Side-chain changes in a minibinder against a clostridial protein tyrosine phosphatase

The starting design was a 70-residue minibinder that laid two helices against its target, a protein tyrosine phosphatase from Clostridia. All structures and binding outcomes described here were computed, and none was measured.

Target sequence: MKKKILFVCTGNTCRSPMAEHLLKEKLKKMNIDNIEVESAGLSAFFPQKASKNAILVMNEVGIDISSHVSRLVNENMIKESTLILTMERYHKEVITKMYPGTADKVFTLKEYVMNTKEDLDVVDPYGGDIEKYRRCRDELNQLLDKLLSKVDDI

Starting design: DEEEHERRKEEARERFMERMRRLRRRFRGHLGDEEARQQFRRERRRLQRDFPIEMLEILERMEEARRRRQ

Modelled complex:
């Protein structure tokens, strides 16, 4: 039975496409083929490419996301997803209130993988320099390693 | 009451879409200029950040209204 993980941020141009493609690469290297990974944004009403700096920092680690196109979160994505991981707390609140009955599968990425109730947001790198995007990528990479240690719980 | 909240959610979506359409129209034909592209991106991002906050406010009011009825 295939499982689906959906990463959510605001625009689906920075954090969630990086998280999506980092996890896809990790799953591929681990030969895990029963997990699908997608991403979407709460405000992605019009198709956009990933931001230039997101593309650049992902290229630094050998992952090409230049073909990514942003997508708006919709009901089918929510229903089909086994686990929904948001970049920020308020993203989680929007989803759980917009789609009642989903609270058991919607978490921030940080709260899902860390034993903490503070500092639960992955900071939005938008508007920052390339170093801010690198720090975001590296943080996501570490969080996704922790997620993989829990992969049987998904 | 629920009809009112659904209407407010739809109105918020429509306001965002109209703001985005106006933004695109304002920059039509101007995106060959680097400064104009940067301004367009900044304004687009502002609209994108504002939308889920507005939606959350509506959703919280709907939830509060339901709790008061129970």
């Amino acid at each position: 039975m295939k499982k689906k993980i959906l990463f959510v941020c605001t625009g689906n141009t920075c954090r969630s496409p990086m998280a999506e493609h980092l996890l896809k690469e990790k799953l591929k290297k681990m030969n895990i083929d029963n997990i699908e990974v997608e991403s979407a944004g709460l405000s992605a009403f019009f198709p956009q490419k990933a931001s230039k700096n997101a593309i650049l920092v992902m290229n630094e680690v050998g992952i090409d996301i230049s073909s990514h196109v942003s997508r708006l979160v919709n009901e089918n994505m929510i229903k089909e997803s086994t686990l929904i991981l948001t970049m920020e707390r308020y993203h989680k609140e929007v989803i759980t209130k917009m789609y009642p009955g989903t609270a058991d599968k919607v978490f921030t990425l940080k709260e899902y993988v860390m034993n903490t109730k503070e500092d639960l947001d992955v900071v939005d790198p938008y508007g920052g320099d390339i170093e801010k995007y690198r720090r975001c990528r590296d943080e996501l990479n570490q969080l996704l390693d922790k997620l993989l240690s829990k992969v049987d719980d998904i | 009451d629920e009809e009112e909240h659904e209407r407010r959610k739809e109105e918020a979506r429509e306001r965002f879409m109209e703001r985005m359409r106006r933004l695109r129209r304002r920059f039509r034909g101007h995106l060959g200029d680097e400064e104009a592209r940067q301004q367009f991106r900044r304004e687009r991002r502002r609209l994108q950040r504002d939308f889920p906050i507005e939606m959350l406010e509506i959703l919280e009011r709907m939830e509060e209204a339901r709790r008061r009825r129970q």

On the binder's first helix, F16, M17, M20 and R24 covered the target loop residues F45 and F46. On the second, R41, R45 and R49 met the target loop bearing D124 and Y126, while binder Q48 and F51 lay against target S43. Further along, binder P52, I53, M55, L56 and L59 followed the target helix running from Y90 to M98, and binder E63 formed a salt bridge with target K97.

The first design changed M to L at position 17 and R to D at position 45, and was predicted to be about as effective a binder as the start. L17 kept methionine's contacts with target F45 and F46. D45 escaped a like charge at target R15 and hydrogen-bonded to target Y126, but the salt bridges to target D124 disappeared. Gains and losses may have cancelled, and neither change was kept.

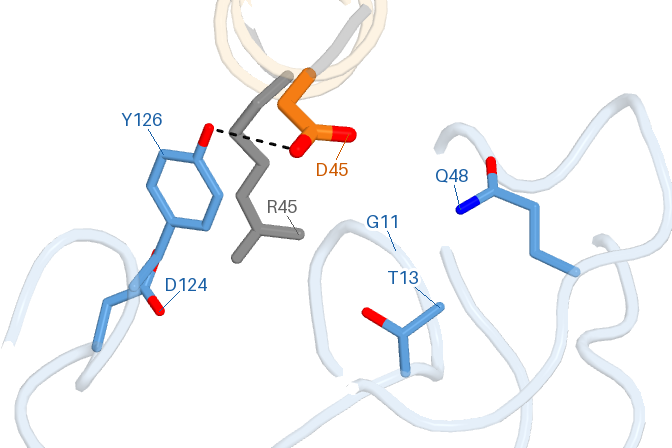
R to D at position 45 near target D124 and Y126, with the old side chain gray, the new one orange and target residues blue. Here and below, any dashes link polar atoms that lie close in one sampled model; some don't hold up in repeat predictions, and the text doesn't count them.

The design with R to H at position 24 and Q to N at position 48 showed greatly reduced predicted binding. Histidine lost arginine's contact with target F46. Asparagine, a carbon shorter than glutamine, stayed against target S43 but no longer hydrogen-bonded to target Q48. Either loss of reach could have contributed.

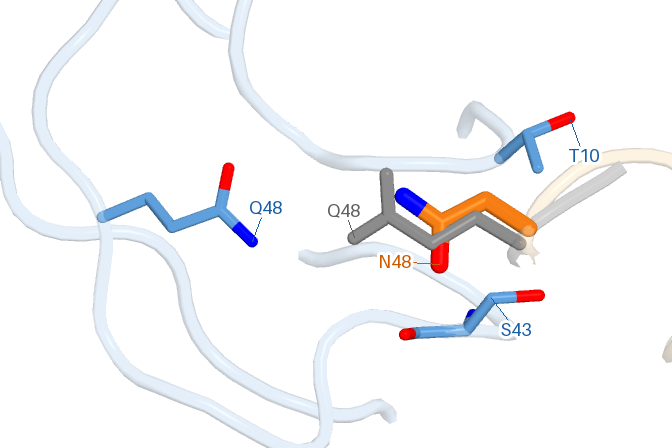
Q to N at binder position 48, with target T10, S43 and Q48.

When the binder took on R to D at position 45 and Q to G at position 48, its modelled engagement was severely impaired. Glycine retained the backbone hydrogen bond to target S43 but gave up the packing there and the hydrogen bond to target Q48. Since D45 had been tolerated earlier, glycine was the likelier cause in this setting.

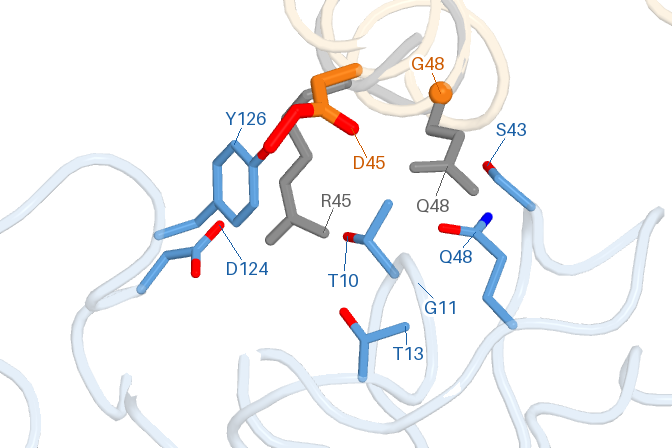
R to D at position 45 and Q to G at position 48, with target S43, Q48, D124 and Y126.

Per the model, F to Y at position 16 with L to Y at position 59 probably impaired recognition of the target. Y16 stayed on target F45 and added a hydrogen bond to the backbone of target S43. Y59 lost leucine's contact with target V94, and binder M55 left target M98, suggesting that the larger ring fitted poorly against this helix.

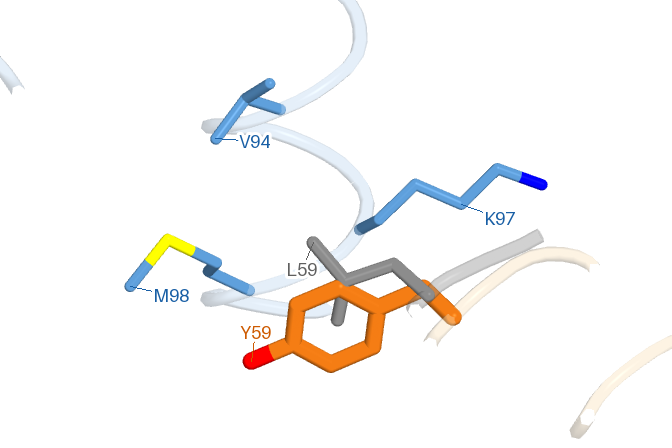
L to Y at position 59, with target V94, K97 and M98.

Changing R to M at position 24 and R to L at position 37 gave a design expected to be a far poorer binder than the start. M24 still touched target F46, and position 37 had no lasting contact before or after. Binder R44 left target Q48 and binder L59 left target V94, but these shifts did not readily explain so large a drop.

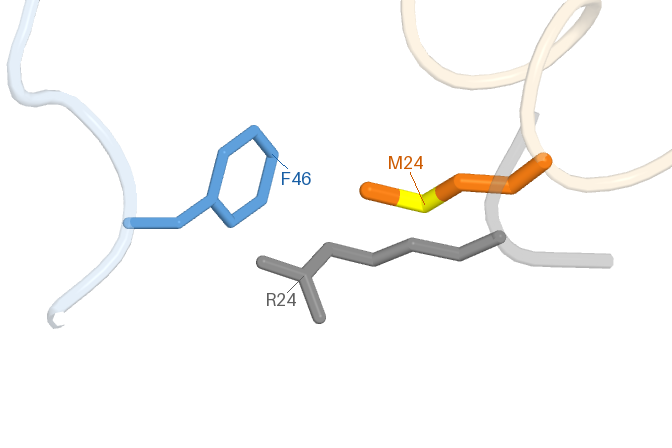
R to M at position 24, with target F46.

Predicted binding strength with R to D at position 45 and E to R at position 60 seemed level with the start. R60 turned a like-charge pairing with target E93 into a salt bridge, while D45 again gave up the bridge to target D124. The effects may have offset each other, and the starting design remained the best design so far.

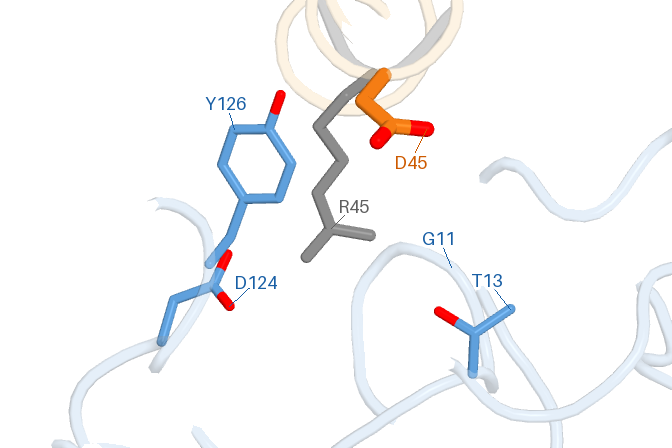
R to D at position 45, with target T13, D124 and Y126.

With M to K at position 55 and L to I at position 59, the design was a much weaker predicted binder. The model could not place it reliably, leaving its new contacts unknown. Both original residues had touched target M98, and a charge or a beta-branched side chain may have suited that nonpolar patch badly.

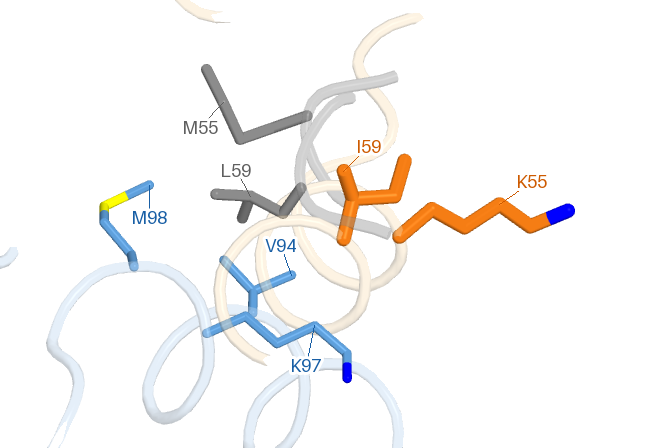
M to K at position 55 and L to I at position 59, laid onto the earlier design's pose beside target V94, K97 and M98.

The design combining R to D at position 45 with Q to F at position 48 showed sharply reduced computed binding. No dependable bound arrangement emerged. Glutamine had fitted against target S43 and Q48, where a rigid phenyl ring may have lacked room.

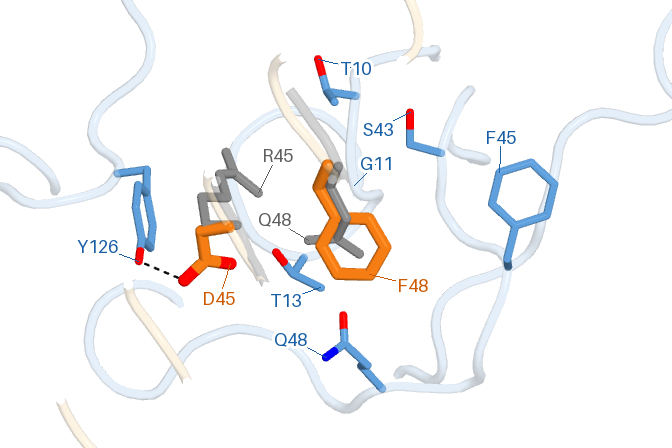
Q to F at position 48 and R to D at position 45, with target S43, F45, Q48 and Y126.

When the binder took on P to V at position 52 and M to R at position 62, its predicted engagement was enhanced. Valine rested on target L42 and Y90 as proline had, and position 62 stayed out of the interface, so the contacts offered no clear explanation. Removing a proline may have steadied the helix, though the changes were not tested separately. Both were carried forward.

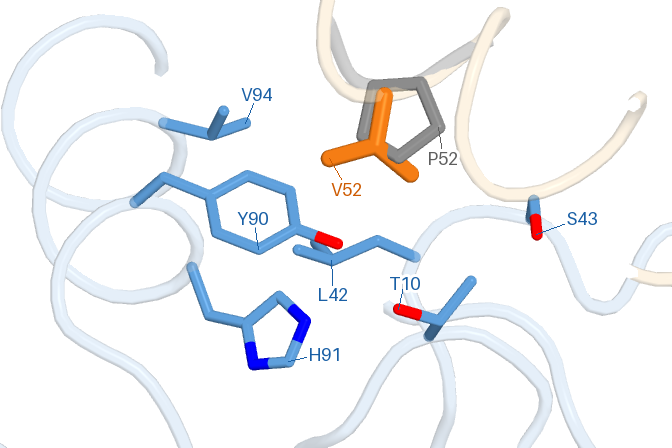
P to V at position 52, with target L42, Y90 and V94.

According to the model, F to Y at position 16 with L to Q at position 56 probably impaired recognition severely relative to the new best design so far. The binder's placement was uncertain. L56 had lain across target E93, V94 and K97, and a polar amide may have been a poor match for their hydrocarbon portions, although Y16 could have shared the blame.

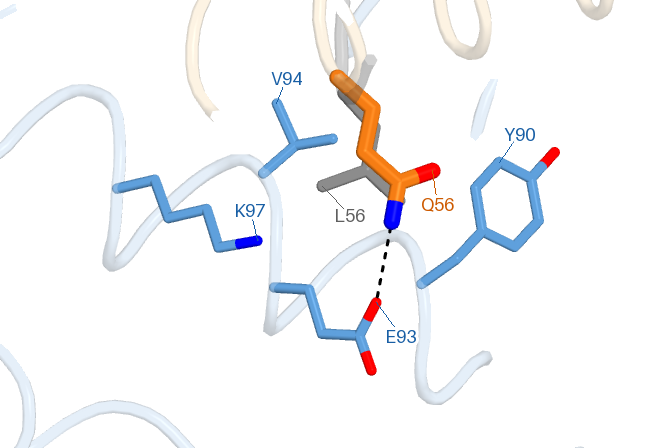
L to Q at position 56, with target Y90, E93, V94 and K97.

Changing R to D at position 13 and E to W at position 60 gave a far poorer predicted binder than the best design so far. D13 pressed against target F45, which arginine had only grazed. W60 kept the contact with target K97 and removed the like charge near target E93. The contacts left the drop largely unexplained, though a carboxylate against a nonpolar ring may have been costly.

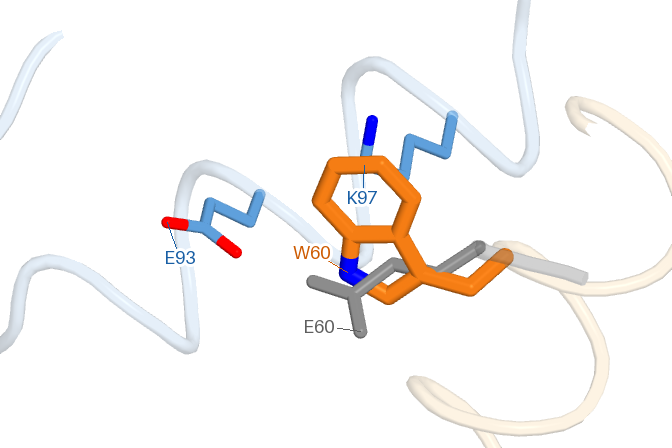
E to W at position 60, with target E93 and K97.

Modelled binding strength with R to E at position 41 and Q to G at position 48 seemed higher than for the best design so far. Position 41 moved from target Y126 to S51, and glycine only brushed target T10 and S43, where glutamine had packed against the serine. Binder R13 and F16 gained contacts with target F45 and S43, respectively, suggesting a small reseating. Glycine had fared badly earlier, so its effect apparently depended on the surrounding residues. Both changes were kept.

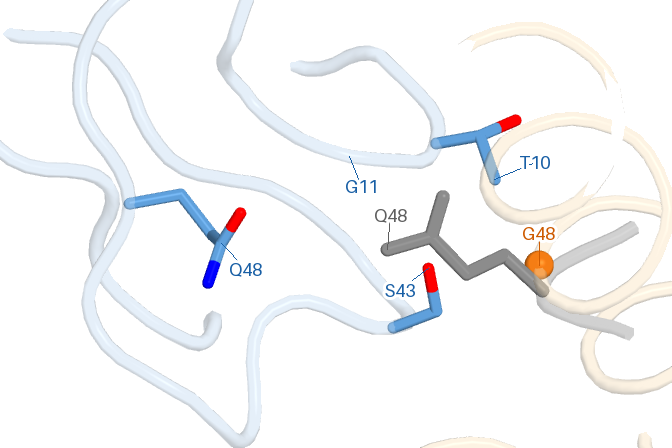
Q to G at binder position 48, with target T10, G11, S43 and Q48.

As a variant of that design, R to F at position 13 with F to L at position 16 was predicted to be a much weaker binder. Both new residues touched target F45, but L16 lacked phenylalanine's contact with target S43, and binder E41 left target S51. New hydrogen bonds to target T13 and Y126 apparently did not compensate.

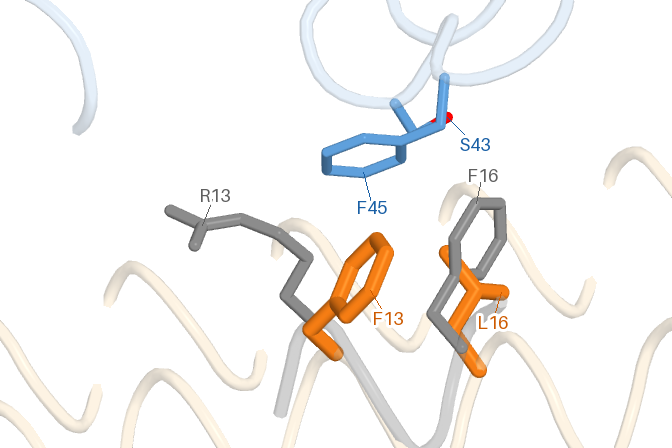
R to F at position 13 and F to L at position 16, with target S43 and F45.

The design with E to I at position 41 and F to L at position 51 showed greatly reduced modelled binding. It could not be positioned with confidence. E41 had touched target S51, and binder F51 had spanned target S43 and F45, so losing either the polar group or the broad ring may have mattered.

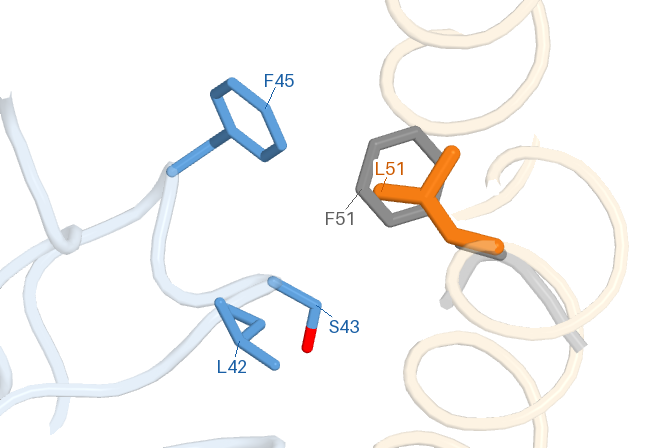
F to L at position 51, laid onto the earlier design's pose beside target L42, S43 and F45.

When the binder took on R to L at position 42 and L to F at position 56, its computed engagement was impaired. Arginine had rested on target Y126 and G127, whereas leucine scarcely reached G127. F56 exchanged target V94 for Y90, which binder V52 no longer touched, so the ring may have displaced its neighbor.

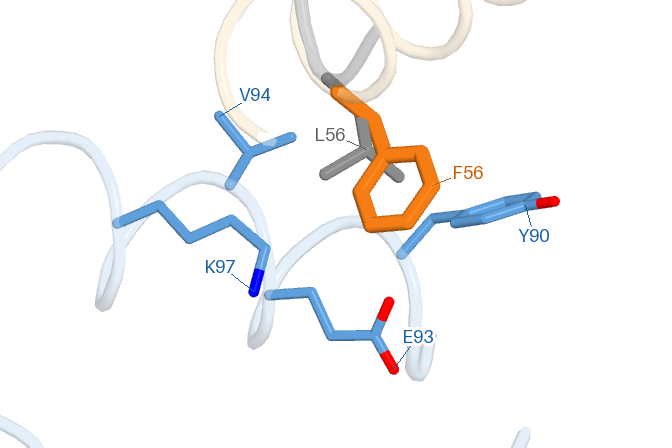
L to F at position 56, with target Y90, E93, V94 and K97.

Per the model, L to F at position 59 with E to A at position 63 probably impaired recognition. Like tyrosine before it, F59 kept target K97 and M98 but lost V94. Alanine removed the salt bridge to target K97. Either loss may have outweighed a new bridge between binder R49 and target E88.

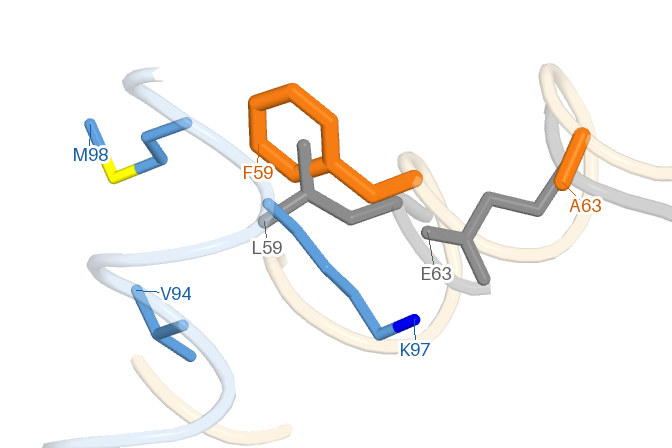
L to F at position 59 and E to A at position 63, with target V94, K97 and M98.

Changing R to M at position 37 and E to M at position 41 gave a design expected to bind far more poorly than the best design so far. R37 had touched target K52 despite their like charges, and E41 had touched target S51. Neither methionine held a contact, which suggested that relieving the repulsion was not worth releasing this edge of the site.

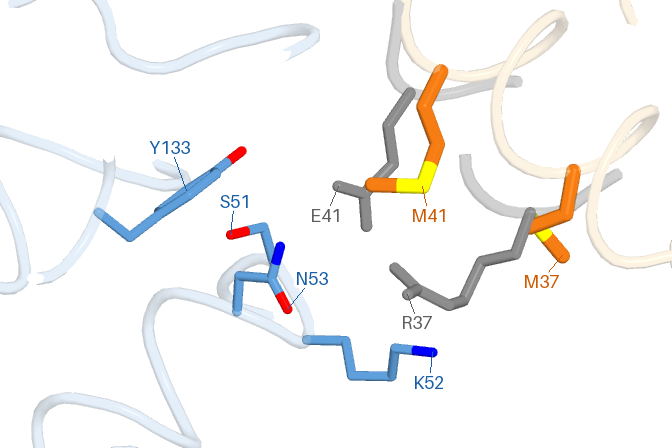
R to M at position 37 and E to M at position 41, with target S51, K52 and N53.

Predicted binding strength with R to M at position 24 and R to D at position 45 seemed higher than for the best design so far. M24 settled on target F46, which arginine by then only skimmed, plausibly a better nonpolar match. D45 kept target Y126 but lost the bridge to target D124, while binder R44 gained packing on target T13 and a hydrogen bond to target S51. Both changes were kept, although neither had been part of an improvement on the starting sequence.

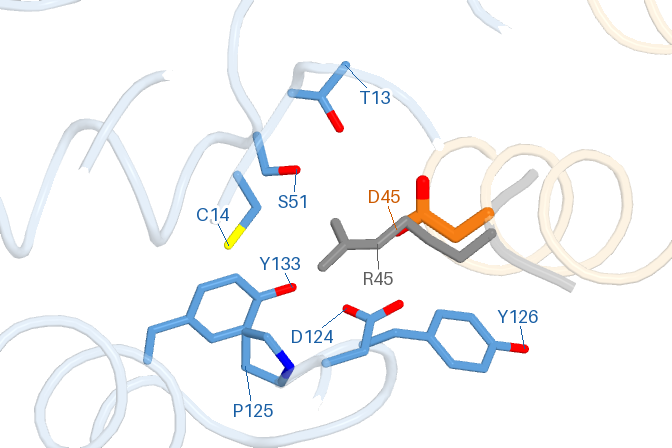
R to D at position 45, with target T13, S51, D124 and Y126.

That design was the best overall and was predicted to bind far better than the start. It carried M24, E41, D45, G48, V52 and R62.

Final design: DEEEHERRKEEARERFMERMRRLMRRFRGHLGDEEARQQFERERDRLGRDFVIEMLEILERREEARRRRQ

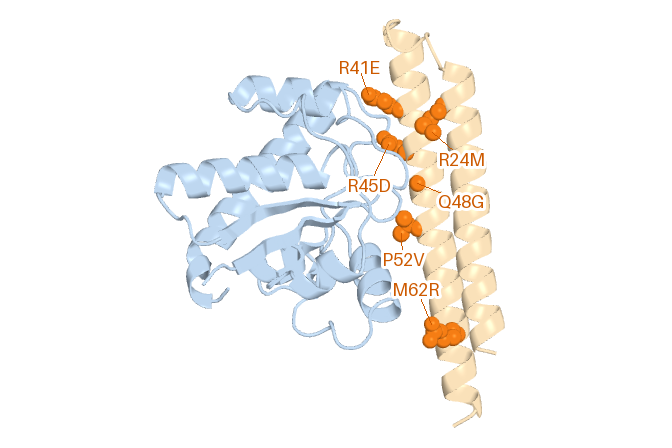
The final complex, with the target pale blue, the binder pale orange and side chains that differ from the start as orange spheres.

The predictions favored nonpolar cover over two parts of the target. Binder F16, M17, M20, M24 and F51 enclosed target F45 and F46, with leucine tolerated at position 17. Binder V52, I53, M55, L56 and L59 followed the target helix from Y90 to M98, beside the salt bridge from binder E63 to target K97. Elsewhere the predictions favored polar side chains, with binder E34, R37, E41 and R44 around target S51 and K52, and binder R42 and D45 at target G127 and Y126. Glycine at position 48 was favored only in designs that also had E41 and V52.

Because changes came in pairs, the cautions were tentative. The predictions argued against replacing binder F16 or F51 with leucine, placing aromatic rings at positions 48, 56 or 59, putting charged or polar groups at 55 or 56, and making 37, 41 or 42 nonpolar.